Side-chain substitutions in a minibinder against a TusA family sulfurtransferase

The binder covered a largely helical surface of a TusA family sulfurtransferase from Pseudomonadota, where methionine, leucine and proline side chains lay among charged residues. All structures, and all effects on binding described here, came from computational prediction and were not measured at the bench.

Target sequence: MATGRYDRSIAMKQQFTTWWDWLLSKDVISISRELHCVELPDGEVVRVTHTVDCMDTACPRPQMAVMNMMESMEKGDVLELITDNPSAIETVPALVLVLYSEHLATIHTDDGWSIYIRKGE

Starting binder sequence: GEEFEEELEELFPKEDRKIVRKLYKRFKKRMKKRKKIFEKLMEDVDDEEDKEEAHEEFARYMSKKFEDFIEKARELVEERRRKRKKKKQ

In silico complex, binder last:
């Protein structure tokens, strides 16, 4: 009976469409896996493994980007969050603690801030 | 509430349901903390369309975490069954 196979095919298309729509909703946030080193204010040099550019985004998008990116990171990976949203400066460190991770530094830049986060357990 | 927890447990063999229940209780507690932070963030969002979009994104995030929980719980249950079979030999 072809009906059962058709029903499963429809369910898979619906799941794919949902993921596709979610991916497109993220197109205002730029993600990079290009590795680079950054010297933190305390002199520690860290290797950034994930960069999320959240310039020109409003609360809560920078914070949600952190939550979502942390799901794809491994212990020890370092996230660089780029933002011009002052609310993120206040809230991301607290969020990071709830995610069992470490806020390394927040660095003021010409256009905003860069926030550095190390993935914990 | 309790009906959902009973349906969740039925995904697992009876001998493993007690540990799954404990895992789920911890999972709920951890997700509740994340929900509290999200709710605080929403206090600063003025636009109603932005609020709706943020709630939908957070709901998708929570659904993904639940799927991850189920996958990890199944892996733990499978490992427990393998160890039990070794001890009975």
């Amino acid at each position: 009976m072809a009906t059962g196979r058709y029903d499963r095919s429809i369910a898979m298309k619906q799941q794919f469409t949902t993921w596709w729509d979610w991916l497109l909703s993220k197109d205002v946030i730029s993600i990079s896996r290009e590795l680079h080193c950054v010297e933190l204010p305390d002199g520690e040099v860290v290797r950034v493994t994930h960069t999320v550019d959240c310039m020109d985004t409003a609360c809560p998008r920078p914070q949600m980007a952190v939550m979502n990116m942390m799901e794809s990171m491994e212990k020890g990976d370092v996230l660089e969050l780029i933002t011009d949203n002052p609310s993120a400066i206040e809230t991301v460190p607290a969020l990071v603690l709830v995610l069992y991770s470490e806020h390394l530094a927040t660095i003021h830049t010409d256009d905003g801030w860069s926030i550095y986060i190390r993935k914990g357990e | 509430g309790e009906e959902f927890e009973e349906e969740l447990e039925e995904l697992f063999p009876k001998e493993d349901r007690k540990i799954v229940r404990k895992l789920y209780k911890r999972f709920k507690k951890r997700m509740k903390k994340r929900k509290k932070i999200f709710e605080k963030l929403m206090e600063d969002v003025d636009d109603e369309e932005d609020k709706e979009e943020a709630h939908e994104e957070f709901a998708r995030y929570m659904s993904k975490k639940f799927e991850d929980f189920i996958e990890k719980a199944r892996e733990l249950v499978e490992e427990r069954r393998r160890k039990r079979k070794k001890k009975k030999q």

Initially, the binder's second helix ran from the target's Tyr100 past Leu95 to Pro60, while its third helix lay along the target's Arg61, Met64, Met67 and Glu71.

1. Following D44L, the binder was predicted to bind more weakly than the starting design. Its Asp44, in the second helix, had only grazed the target's Ser87. With leucine there, no reliable complex was obtained, a loss that so marginal a contact did not explain.

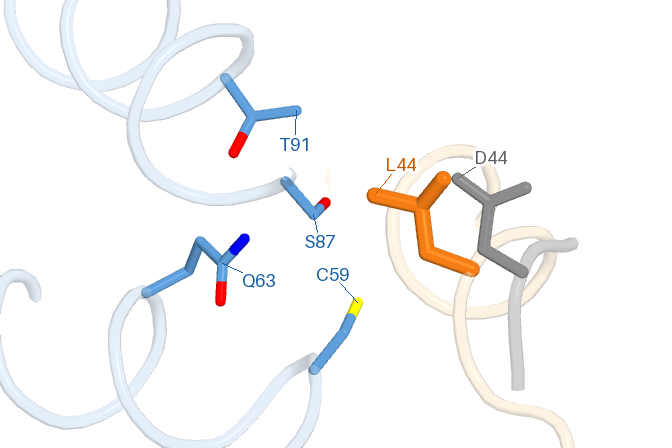
D44L overlaid on the earlier pose near target Ser87 and Thr91, with the old side chain gray, the new one orange and target residues blue. Only one of the repeated predictions is pictured each time, with dashes for its possible hydrogen bonds; the description keeps to bonds found in a majority of the models.

2. The R34V+E53A variant was expected to bind about as well as the starting design, and was not retained. In the second helix, Arg34 had rested on the target's Leu99, whereas valine only brushed Met67, Val98 and Leu99. In the third, alanine gave up Glu53's salt bridge to the target's Arg61 and met Trp19 instead. Neither original side chain seemed indispensable, although opposing effects could have cancelled.

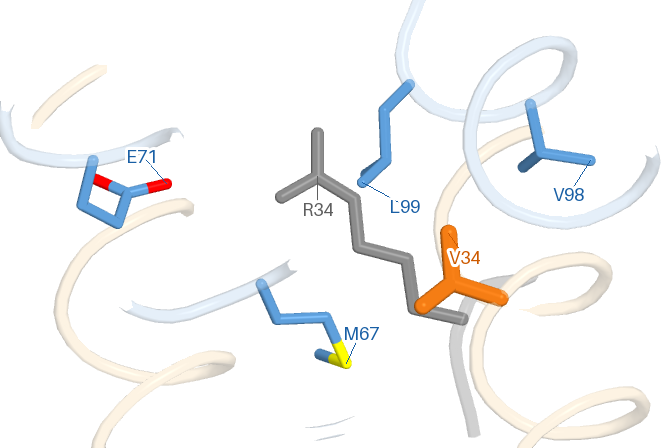
R34V beside target Met67, Val98 and Leu99.

3. Prediction placed R34W below the starting design. The binder's contact with the target's Leu99 gave way to an unresolved arrangement. Since flexible arginine and small valine had both been accommodated, the rigid indole was perhaps too bulky.

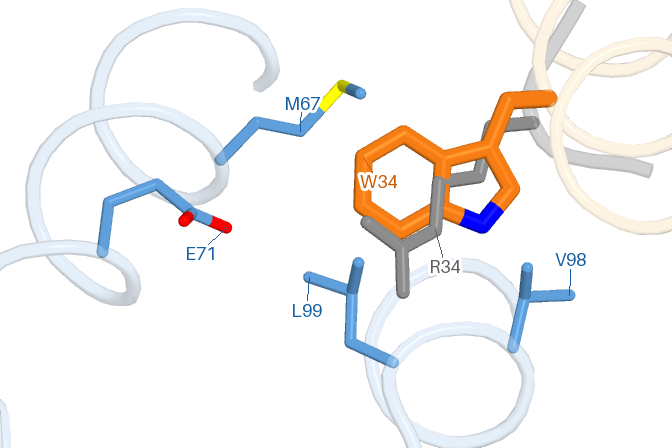
R34W overlaid on the earlier pose near target Val98 and Leu99.

4. The modelled complex bearing R30M was likely looser than the starting one. The binder's Arg30, in the second helix, had lain against the target's Tyr100, and the variant could not be placed with confidence. Methionine offers a long chain without the charge or hydrogen-bond donors, suggesting that the polar tip mattered.

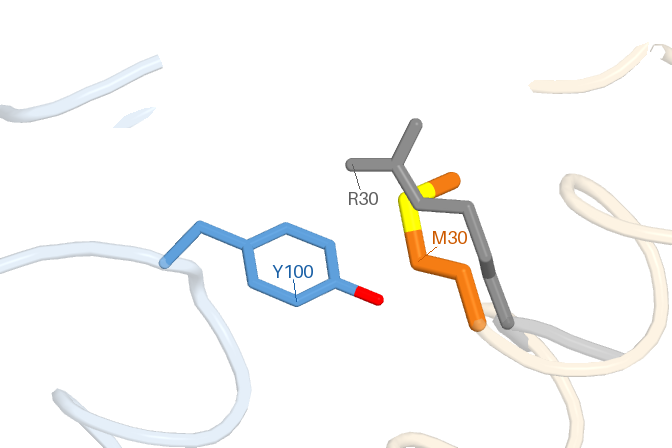
R30M beside target Tyr100.

5. The F38L+E53K variant was predicted to bind less strongly, and had no dependable pose. Leucine removed the second-helix ring that had covered the target's Met64, while lysine put a positive charge where the binder had paired with the target's Arg61. Either lost packing or repulsion could have been responsible.

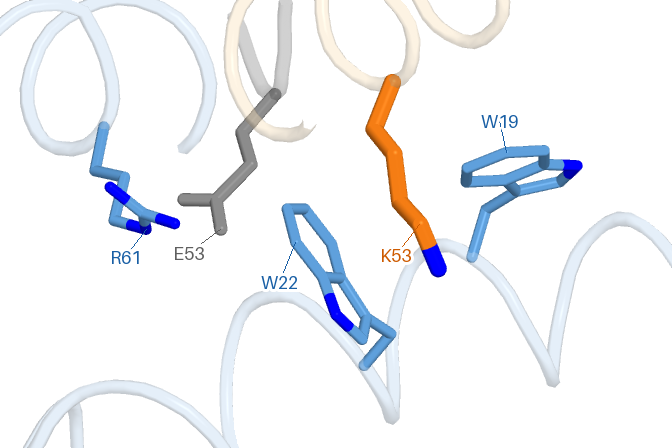
E53K near target Trp19, Trp22 and Arg61.

6. Following V45G, computed binding was weaker. The binder's Val45, in the loop between the second and third helices, had touched the target's Cys59. Glycine offers no side chain and frees the backbone, which may explain why no convincing complex emerged.

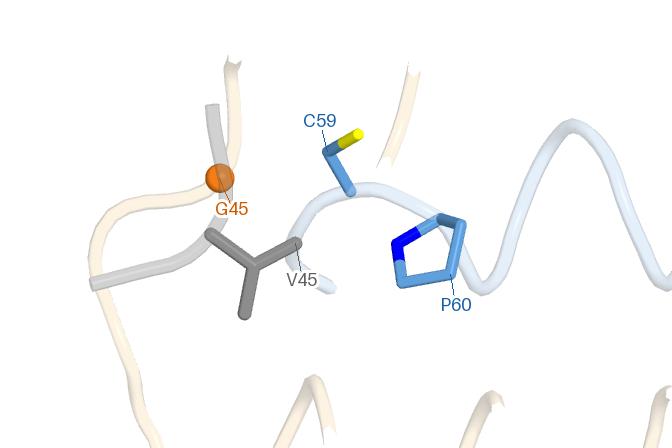
V45G overlaid on the earlier pose near target Cys59 and Pro60.

7. The E53G+E57K variant was expected to bind more weakly than the starting design, and its position was uncertain. These third-helix glutamates had respectively paired with the target's Arg61 and leaned on Met64. Glycine may have destabilized the helix, or lysine may have been repelled by Arg61; the effects were not separated.

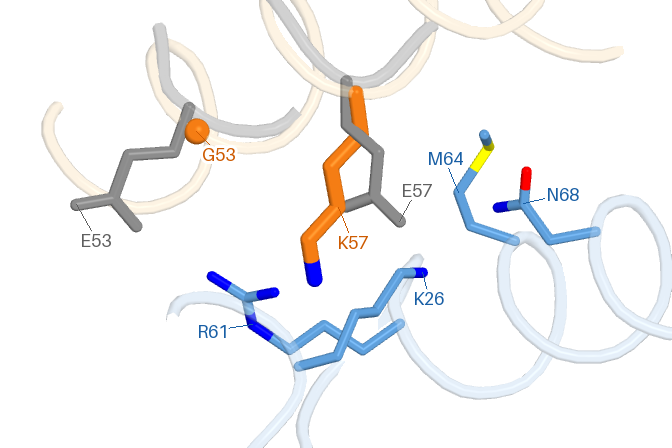
E53G+E57K overlaid on the earlier pose near target Lys26, Arg61, Met64 and Asn68.

8. Prediction ranked K33W below the starting design. The binder's Lys33, in the second helix, had scarcely reached the target's Val98 and Tyr100. Tryptophan yielded no trustworthy pose despite these hydrophobic neighbours, and the contacts left the cause unclear.

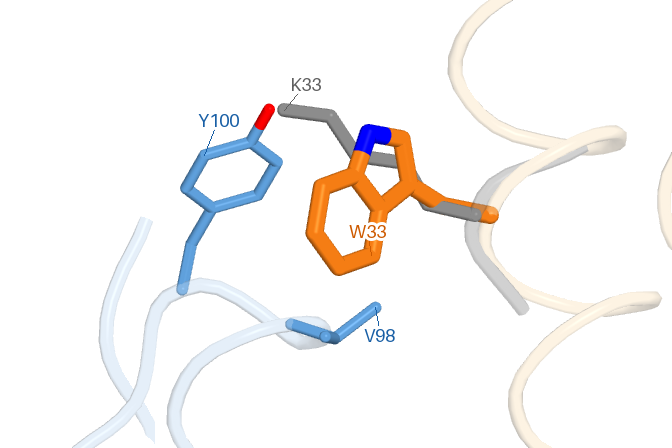
K33W overlaid on the earlier pose near target Val98 and Tyr100.

9. The complex bearing R60H+E67A was predicted to be tighter, making this the best design so far, and both substitutions were carried forward. Neither third-helix residue had held a steady target contact. Histidine now lightly touched the target's Gln15 and Trp19, while alanine still had no lasting partner. Shorter, largely uncharged side chains may have suited this face, but neither could be credited alone.

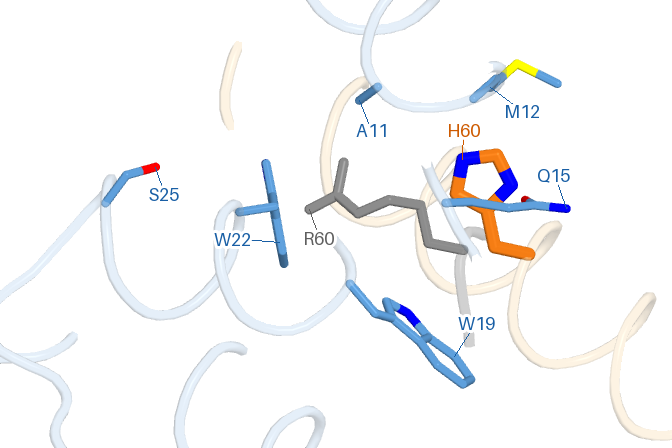
R60H near target Met12, Gln15, Trp19 and Trp22.

10. The L41R+E49K variant was predicted to bind far less strongly than the best design so far, with no credible pose. The binder's Leu41, in the second helix, had nestled among the target's Cys59, Pro60, Gln63 and Thr91, whereas Glu49, in the third, had no steady partner. Burying a charge in the leucine's place was the more plausible cause, although it was not tested alone.

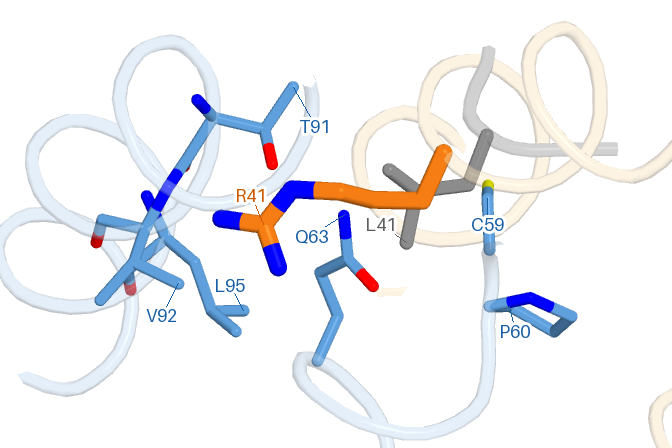
L41R overlaid on the earlier pose near target Cys59, Pro60, Gln63 and Thr91.

11. Following A54Y, predicted binding was much stronger, and this became the best design so far. The third-helix alanine had reached only the target's Pro60; tyrosine spread across Pro60, Arg61 and Met64, apparently filling vacant space. The target's Arg61 exchanged its salt bridges with the binder's Asp50 and Glu53 for one with Glu57, and the binder's Val45 left the target's Cys59.

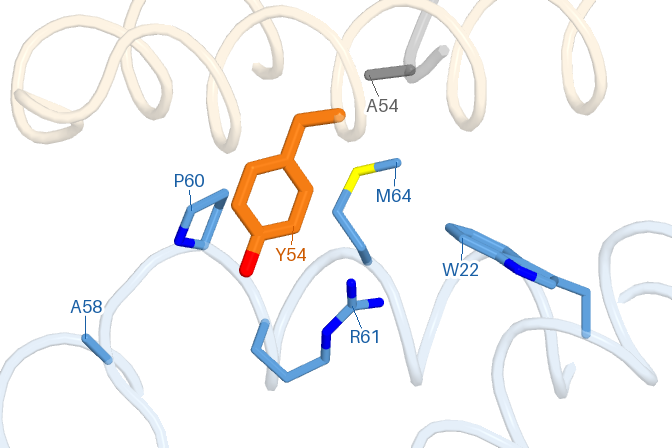
A54Y beside target Pro60, Arg61 and Met64.

12. The P13D variant was expected to bind on a par with the best design so far, and was not kept. Neither proline nor aspartate, in the loop after the binder's first helix, made steady contact with the target, although the pose shifted.

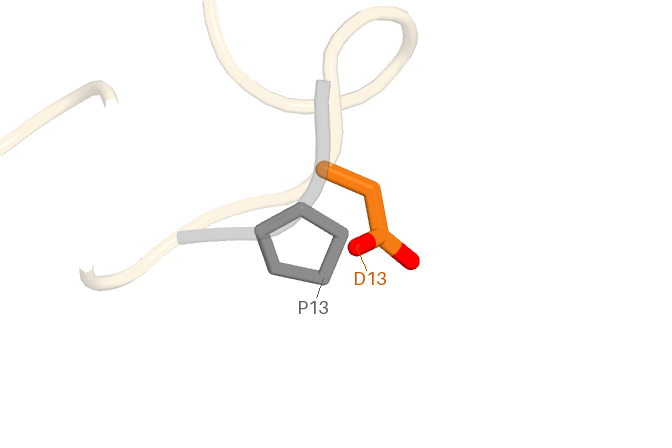
P13D, with no target residue close enough to be drawn.

13. Prediction placed S63M above the best design so far, which it replaced. The third-helix serine had sat against the target's Phe16, whereas methionine merely skimmed Met12 and Gln15. Elsewhere, the binder's Leu11 met the target's Arg5, its Ala67 and Asp68 engaged the target's Lys13 by packing and a salt bridge respectively, and its Glu53 left the target's Trp22. The benefit may therefore have come indirectly, through a reseating of the binder.

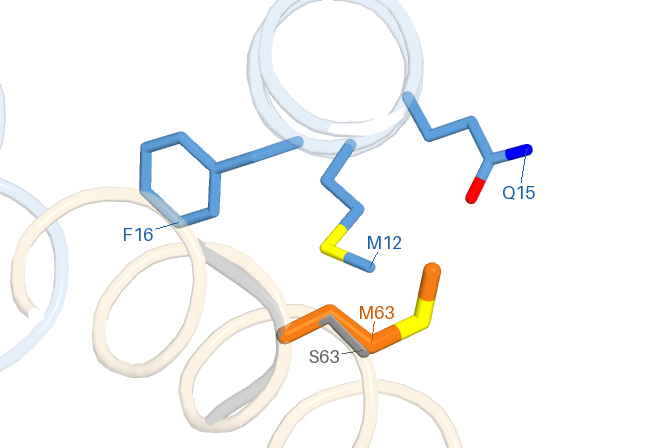
S63M near target Met12, Gln15 and Phe16.

14. The modelled complex bearing R30S was likely far looser than with the best design so far. Serine preserved the binder's hydrogen bond and packing with the target's Tyr100, but lost the salt bridge that Arg30 by now made with Glu121. Other contacts also lapsed, including binder Phe58 with target Met64. Together with R30M, this suggested a need for a long, positively charged side chain.

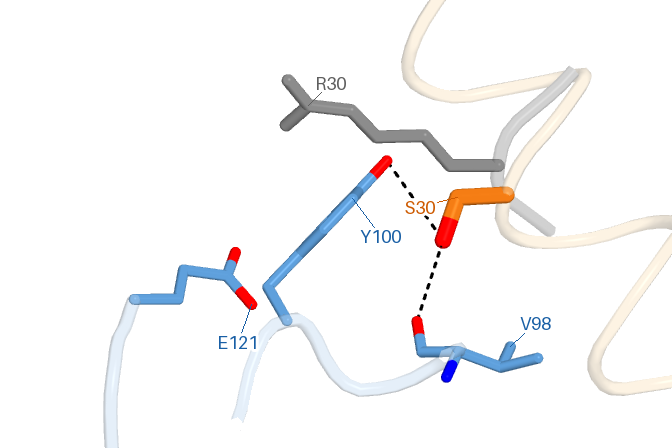
R30S near target Val98, Tyr100 and Glu121.

15. The V45I variant was predicted to bind less strongly. Isoleucine touched the target's Pro60, as valine by now did, but the binder's Leu41 lost contact with the target's Cys59. The extra carbon perhaps displaced this neighbour; with glycine also disfavored, the loop position appeared sensitive to size.

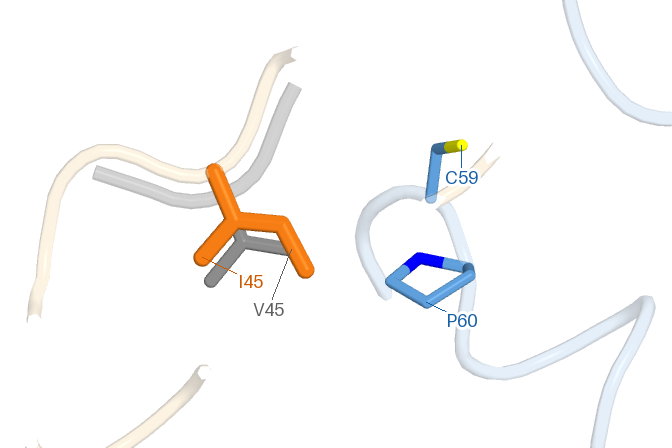
V45I beside target Cys59 and Pro60.

16. Following Y61F, computed binding was far weaker, and no reliable pose remained. The binder's Tyr61, in the third helix, had lain across the target's Met67 and Glu71. Only the hydroxyl was removed, implying that it mattered, although the packing contacts did not reveal why.

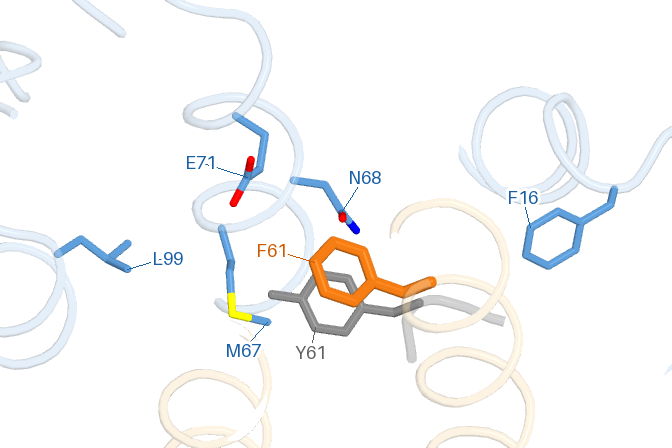
Y61F near target Met67, Asn68 and Glu71.

17. The K64R variant was expected to bind more weakly than the best design so far. Like the third-helix lysine, arginine contacted the target's Lys13 and Phe16 and formed a salt bridge with Glu71, but it traded packing against Glu71 for a hydrogen bond to Asn68. The binder's Val45, Tyr54 and Phe66 lost the target's Pro60, Met64 and Met12 respectively, suggesting that the broader head group disturbed the fit.

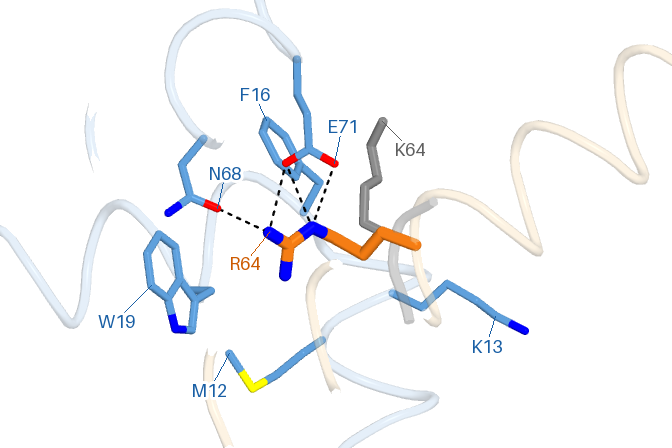
K64R near target Lys13, Phe16, Asn68 and Glu71.

The best design overall was design 13, carrying A54Y+R60H+S63M+E67A. Its interface was modelled with confidence, and its predicted binding was far stronger than at the start.

Final binder sequence: GEEFEEELEELFPKEDRKIVRKLYKRFKKRMKKRKKIFEKLMEDVDDEEDKEEYHEEFAHYMMKKFADFIEKARELVEERRRKRKKKKQ

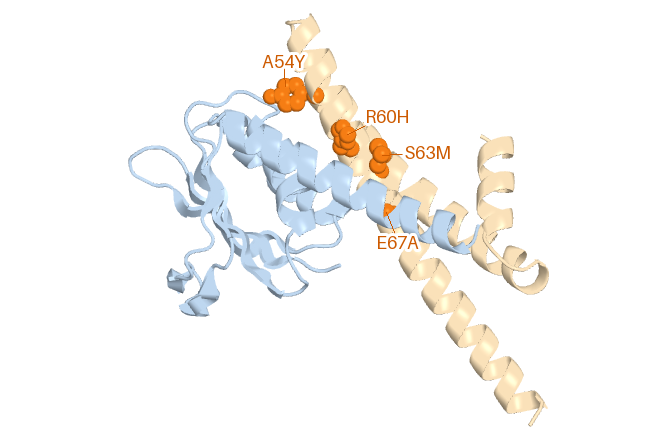
The final complex, with the target pale blue, the binder pale orange and side chains that differ from the start as orange spheres.

The predictions favored a hydrophobic centre, with binder Ile37, Phe38, Leu41 and Phe58 covering the target's surface around Pro60, Met64, Met67 and Leu95. The clearest single gain came from tyrosine at binder position 54, spanning the target's Pro60, Arg61 and Met64. They also favored binder Arg30 facing the target's Tyr100 and Glu121, valine at binder position 45, and binder Tyr61 and Lys64 beside the target's Glu71. Along the target's first helix, His60 and Ala67 as a pair, together with Met63, suited the binder best.

The predictions disfavored tryptophan at binder positions 33 and 34, leucine at 44, removal of the charge at 30, and even conservative substitutions at 45, 61 and 64. More tentatively, since these were tested only in pairs, they argued against positive charge at binder position 41 or opposite the target's Arg61.